# Tuning a minibinder against a Ycf48/Hcf136-like protein

The target is Photosynthesis system II assembly factor Ycf48/Hcf136-like domain-containing protein.

Target sequence: MTVSLADPKVVYGAYGVLQMSRDAGKSWSEVGPLPDNLIDMAASANDAKTIYAATEMGLAVSKDEGRTWETILDGAPVSFVEVTGDGTAYAFVLGRGFVRFREDQPTPDTVSNDWGNRIPLHLAVDPTNAKRMFVATHKGDILVSADGGIKWTVLGG

Starting binder, the first template: MRYDPKLIIMLEGAVRGPGEQHVEFFRILLSEEYPGITQEEARRALEEHGEEFLEYFREEERRER

Here is the predicted structure of the unmutated complex.
């Protein structure tokens, strides 16, 4: 489930099908089928009709509430996608690394690629400081960045 | 053990038709039990036992609460 940052009454959900609420989760309607092998979904910060989907085959964007999809990248599993309020999107791409792009120019740049035997599965970005980030890995480790995802250290120990 | 649903979806992709990045995903997953496993060893294990691994992970996810 992901809430539009552009209109907080708009919520998208994935339960068998792609569902949408326009009243902050009070009522729901089906908007279409889910993308195949969906791993994660994030709503745009700039447009309530725009959502991103991370799948086992790549990353795609819909600009029409999930009715049609355009490929941003393919050829690898993408374990998460996250959008921050300033219109920056982040994802993790197996074999490539932690990437970012601006929503108005969605060509991902690699921010860090030294992940070894770690697969980040979840990202959280500090809403008051976009350089401060946390990931949870497949092993249950929490890693922290203070520089926008360039360098990461294990939290606690 | 922690069984994140995202891992199952990625494993399903690897079993269905593995590209190089799916094999690398599987190598990383196996490296918890087999720290020195190579990509070629992981490819063979995926080809020979991928469906068994997938069913094992699905069964463990159903048991976890």
């Amino acid at each position: 489930m992901t809430v539009s940052l552009a209109d907080p009454k708009v919520v998208y959900g994935a339960y068998g099908v792609l569902q949408m609420s326009r009243d902050a989760g009070k009522s729901w309607s089906e908007v279409g089928p889910l993308p195949d092998n969906l791993i994660d979904m994030a709503a745009s910060a700039n447009d309530a009709k725009t959502i991103y989907a991370a799948t086992e085959m790549g990353l795609a964007v819909s600009k029409d509430e999930g009715r049609t999809w355009e490929t941003i990248l393919d050829g690898a599993p993408v374990s998460f996608v996250e959008v921050t309020g300033d219109g920056t999107a982040y994802a993790f791409v197996l074999g490539r690394g932690f990437v970012r792009f601006r929503e108005d120019q969605p060509t991902p740049d690699t921010v860090s690629n030294d992940w070894g035997n770690r697969i980040p599965l979840h990202l959280a970005v500090d809403p008051t400081n976009a350089k401060r980030m946390f990931v949870a890995t497949h092993k249950g480790d929490i890693l922290v960045s203070a520089d926008g995802g360039i360098k990461w250290t294990v939290l606690g120990g | 053990m922690r069984y994140d649903p995202k891992l199952i979806i990625m494993l399903e992709g690897a079993v269905r038709g593995p590209g190089e990045q799916h094999v690398e995903f599987f190598r990383i997953l196996l490296s918890e039990e087999y720290p020195g496993i190579t990509q070629e060893e992981a490819r063979r294990a995926l080809e020979e036992h991928g469906e068994e691994f997938l069913e094992y992970f699905r069964e463990e996810e159903r048991r976890e609460r």

Every binding outcome here is computed from a predicted structure, and neither is measured.

## 1. R2I

Does R2I gain or lose affinity compared with the starting binder? It gains predicted affinity and becomes the template.

In the binder's opening loop, Arg2 only grazes target Gly140. Ile2 rests against that glycine and forms a backbone-to-backbone hydrogen bond with target His138, although binder Glu32 loses its packing against target Lys139. The shorter, branched side chain may help the loop settle beside the target.

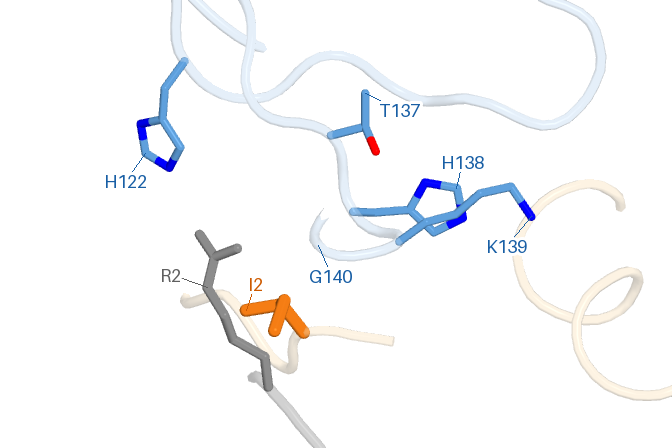
R2I, with the old side chain in gray, the new one in orange and target residues, including His138, Lys139 and Gly140, in blue. Here and below, any dashes link polar atoms that lie close in one sampled model; the text counts only contacts that most of the models share.

## 2. L7Q

True or false: would L7Q outperform the template? False; it is predicted to do far worse.

Binder Leu7, in helix 1, lies against target Leu121 and His138, whereas Gln7 keeps only Leu121. Binder Ile2 also loses its hold on target His138 and Gly140, while binder Glu32 regains target Lys139. The nonpolar leucine seems to support the neighboring loop as well as its own patch.

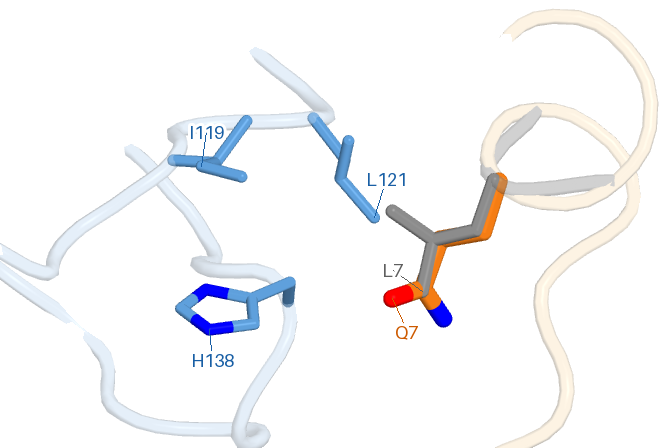
L7Q beside target Ile119, Leu121 and His138.

## 3. P5R

Is it true that P5R strengthens binding? No; modelled binding is essentially unchanged, and the template stays.

Neither proline nor arginine at this position in the binder's first helix makes a lasting target contact, which probably explains why such a large chemical change matters so little.

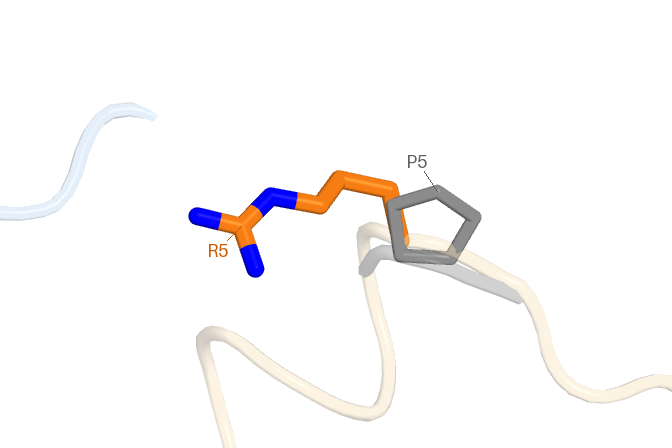
P5R, with no target residue close enough to draw.

## 4. F25Y and S31V

Could F25Y with S31V boost binding? No, the pair is predicted to reduce it sharply.

In binder helix 2, Phe25 sits against target Leu94 and Ile119, and Ser31 skims target Asn117. The variant cannot be placed reliably on the target, so its contacts are unknown. An added hydroxyl may suit the nonpolar patch poorly, but the two substitutions cannot be judged separately.

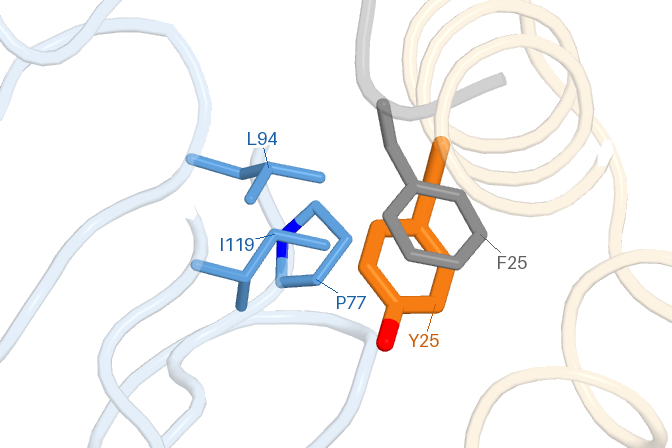
F25Y beside target Pro77, Leu94 and Ile119.

## 5. K6A and R27S

Does the variant with K6A and R27S bind less well than the template? Yes, far less well in the prediction.

Binder Lys6, in helix 1, lies against target Ile39, Leu121 and His122, forms a salt bridge with target Asp40, and hydrogen-bonds to the target backbone at Ser79 and Leu121. Binder Arg27, in helix 2, hydrogen-bonds to target Asn117. No dependable arrangement emerges for the variant. Losing the lysine's reach and charge is a plausible cause, though R27S may contribute.

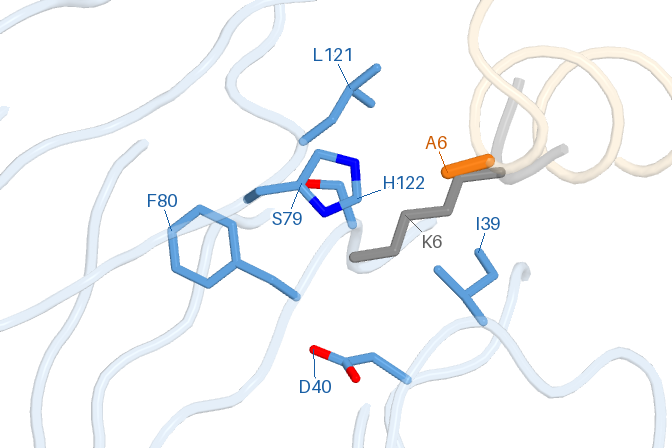
K6A laid onto the template's pose, among target Ile39, Asp40, Ser79, Phe80, Leu121 and His122.

## 6. D4E

Is affinity gained or lost with D4E? Predicted affinity falls steeply.

Asp4, in the binder's opening loop, touches target Leu121 and hydrogen-bonds to target His122. Glu4 keeps the first contact but loses the bond. Binder Ile2 again lets go of target His138 and Gly140 as binder Glu32 returns to target Lys139. The charge is the same, so the extra length probably upsets the loop's fit.

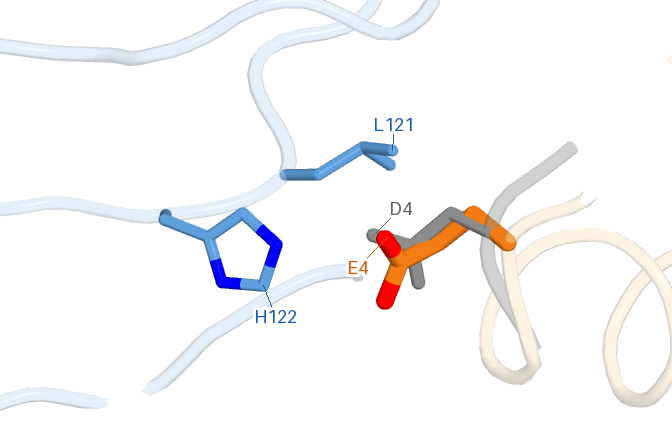
D4E beside target Leu121 and His122.

## 7. G19N and F53Y

True or false: would G19N with F53Y outperform the template? True, it is predicted to bind better, and both substitutions join R2I in the new template.

Binder Gly19, in the loop before helix 2, has no stable target contact. Asn19 adds a hydrogen bond to the backbone of target Gly75, while binder His22 loses one to the backbone of target Glu56. Binder position 53, in helix 3, makes no steady contact as either residue. The new bond is an appealing explanation, but neither substitution is tested alone.

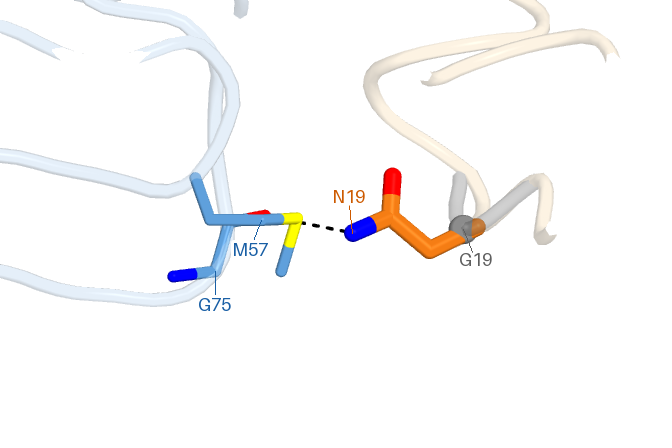
G19N beside target Met57 and Gly75.

## 8. E32W

Is it true that E32W strengthens binding? No; computed binding gets much weaker.

In the current template, Glu32 of binder helix 2 hydrogen-bonds to target His138 and forms a salt bridge with target Lys139. Trp32 merely brushes His138. A bulky, neutral ring apparently cannot replace a carboxylate beside these polar partners.

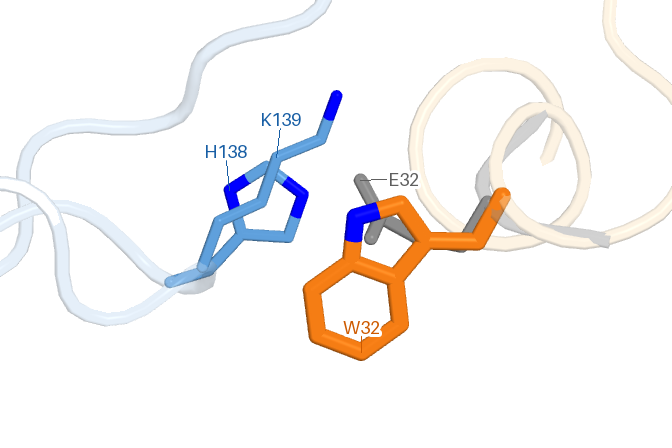
E32W beside target His138 and Lys139.

## 9. H22Y and S31R

Could H22Y with S31R tighten binding? No, a large loss is predicted.

Both sit in binder helix 2, where His22 hydrogen-bonds to target Glu56 and leans on target Pro77, and Ser31 hardly reaches target Asn117. The variant's placement is too uncertain to read contacts from. The longer tyrosine may not reproduce histidine's bonding geometry, but the arginine could also be responsible.

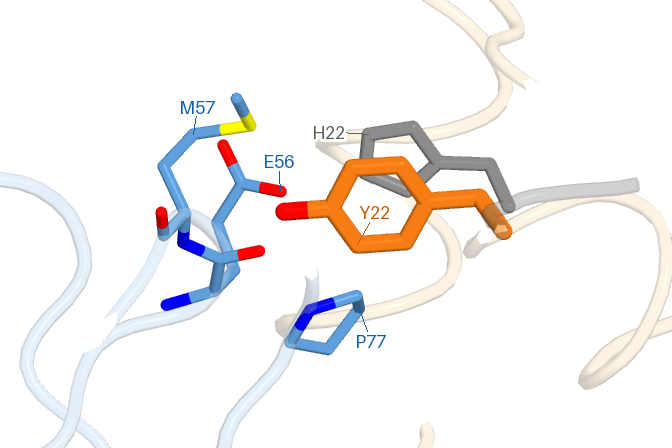
H22Y laid onto the template's pose, near target Glu56, Met57 and Pro77.

## 10. M10W and S31L

Does the variant with M10W and S31L bind less well than the template? Yes, it is expected to bind far less well.

Met10, in binder helix 1, nestles against target Ile39, Pro77 and Ser79. Trp10 keeps these and adds target Leu94 and Ile119. Binder Leu31 meets target Asn117 more fully than serine does, and binder Lys6 gains packing against target Ser79.

However, binder Met1, Gln21 and His22 lose their packing against target His138, Ala76 and Pro77, respectively. The added bulk may pry other parts of the interface away, so new local contacts need not mean a better fit.

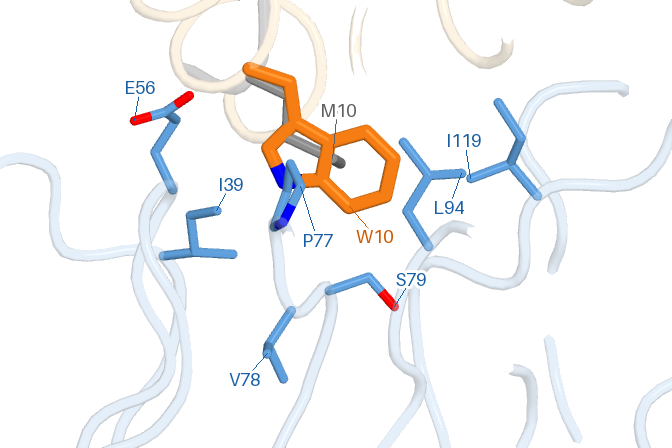
M10W among target residues including Ile39, Pro77, Ser79, Leu94 and Ile119.

## 11. L29V

Does L29V gain or lose affinity? Neither; predicted affinity is conserved, and the template keeps leucine.

Leu29, in binder helix 2, lightly touches target Ile119 and His138, and Val29 grazes only Ile119. Such marginal contacts seem to leave room for a smaller nonpolar residue.

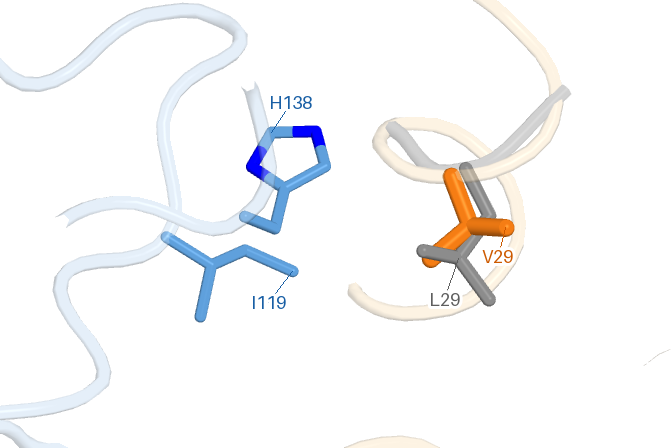
L29V beside target Ile119 and His138.

## 12. L7A and F25Y

True or false: would L7A with F25Y outperform the template? False; its modelled binding falls far short.

Binder Ala7 only skims target Leu121 and gives up leucine's contact with target His138. Binder Met1 and Ile2 lose their contacts too. Binder Tyr25 keeps phenylalanine's partners, target Leu94 and Ile119, while binder Lys6 and Met10 gain packing against target Asp40 and Leu94, respectively. The resemblance to L7Q points toward position 7, without clearing F25Y.

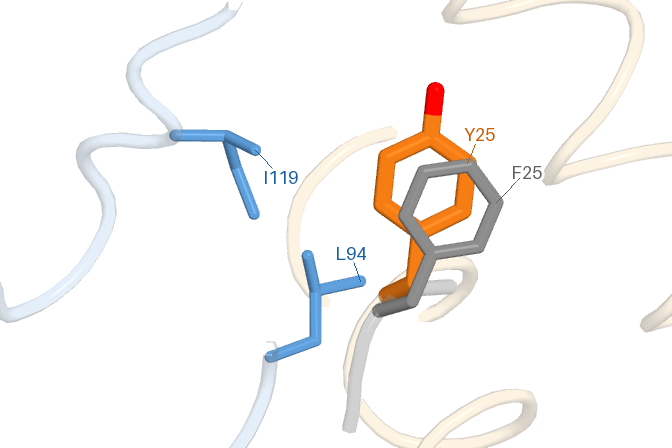
F25Y beside target Leu94 and Ile119.

## 13. P5R and E64Q

Is it true that P5R with E64Q strengthens binding? No; the prediction hardly moves, and neither is kept.

Binder position 5 in helix 1 and position 64 in helix 3 form no persistent target contacts before or after, so their changes in charge probably have little to act on.

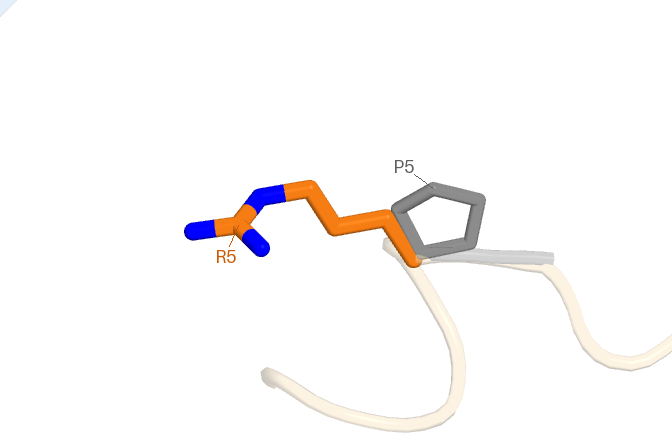
P5R, with no target residue within drawing range.

## 14. P5R

Could P5R alone boost binding on the current template? No, predicted binding stays level, and proline remains.

As in trial 3, neither side chain engages the target steadily. The presence of G19N and F53Y does not appear to change that.

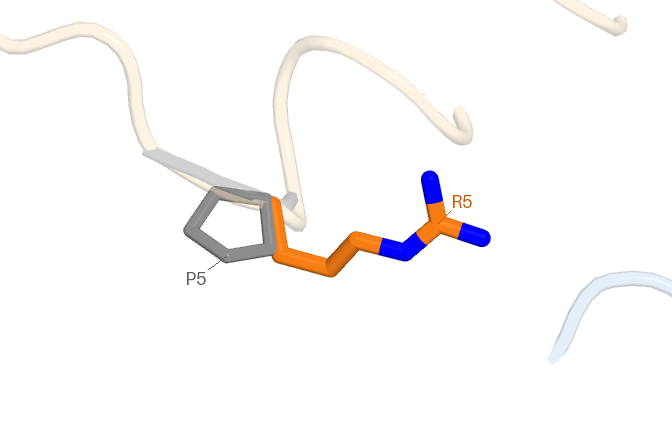
P5R, with no target residue near enough to appear.

## 15. I2T and I9Q

Does the variant with I2T and I9Q bind less well than the template? Yes, by a wide predicted margin.

Binder Thr2 loses isoleucine's backbone bond to target His138 and its contact with target Gly140. In binder helix 1, Ile9 fits against target Asn37 and Ile39, whereas Gln9 just brushes target Leu38, Ile39 and Glu56. Binder Met1 also leaves target His138, though binder Lys6 gains packing against target Asp40. Both substitutions put polar groups where nonpolar ones fit, and either could account for the loss.

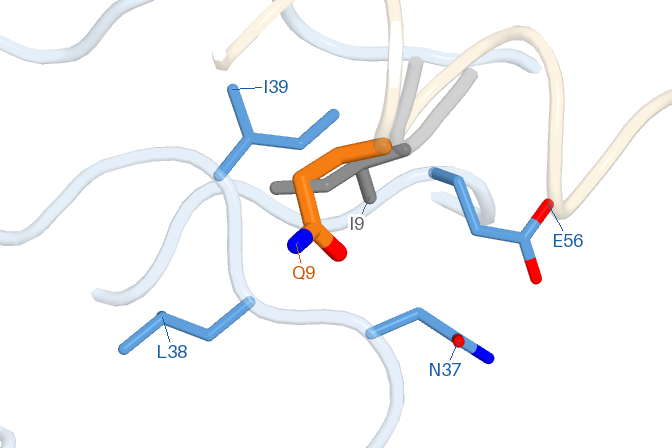
I9Q beside target Asn37, Leu38, Ile39 and Glu56.

## 16. Q21E and I28A

Is affinity gained or lost with Q21E and I28A? Computed affinity drops sharply.

In binder helix 2, Gln21 rests on target Ala76, and Ile28 on target Asn117 and Ile119. The variant has no trustworthy modelled position, so contacts cannot settle the cause. A new charge beside a nonpolar residue and the removal of isoleucine's bulk are both candidates.

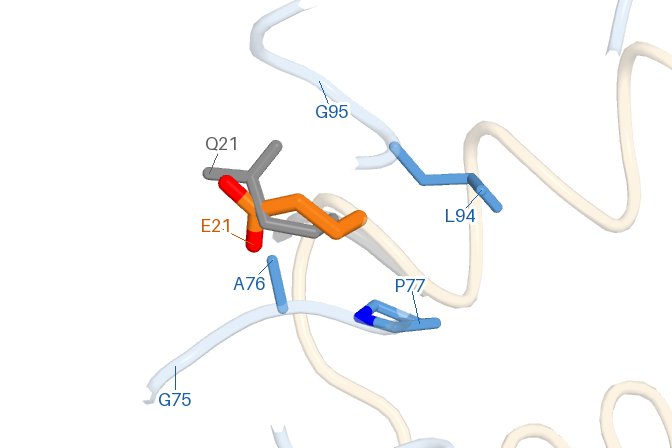
Q21E near target Gly75, Ala76, Pro77, Leu94 and Gly95.

## What this target wants from a binder

The best design is the template from trial 7, carrying R2I, G19N and F53Y. It is predicted to bind far better than the start, with a confidently modelled interface.

Final sequence: MIYDPKLIIMLEGAVRGPNEQHVEFFRILLSEEYPGITQEEARRALEEHGEEYLEYFREEERRER

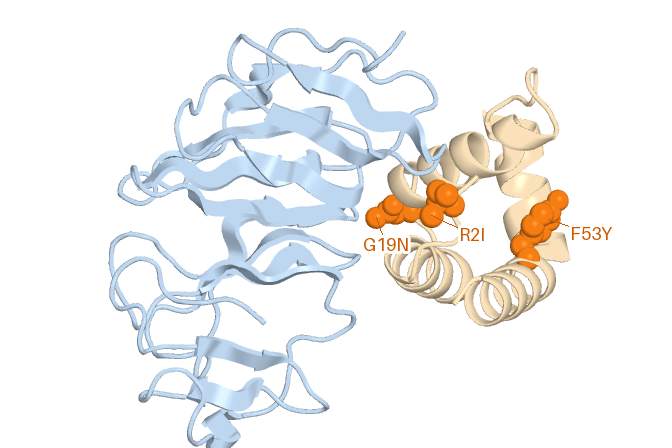
The final complex, with the target in pale blue, the binder in pale orange and the substituted side chains as orange spheres.

The predictions favor an opening loop held close to the target. Binder Ile2 lies at target His138 and Gly140, apparently supported by a short, acidic Asp4 bonding to target His122 and a nonpolar Leu7 against target Leu121 and His138.

They also favor complementary polar partners, most clearly binder Glu32 at target His138 and Lys139. Paired substitutions suggest, less directly, keeping the binder's long, positive Lys6 at target Asp40, along with its hydrogen-bonding Asn19, His22 and Arg27 at target Gly75, Glu56 and Asn117. Similar evidence supports the binder's neutral Gln21 at target Ala76, and its nonpolar Ile9, Met10, Phe25 and Ile28 across target Ile39, Pro77, Leu94 and Ile119.

On the binder, the predictions argue against lengthening Asp4, making Leu7 polar or trading Glu32 for a large ring. More tentatively, they disfavor shrinking the nonpolar anchors, making them polar or crowding them with extra bulk. The substitutions tried at binder positions 5, 29 and 64 leave predicted binding about where it is.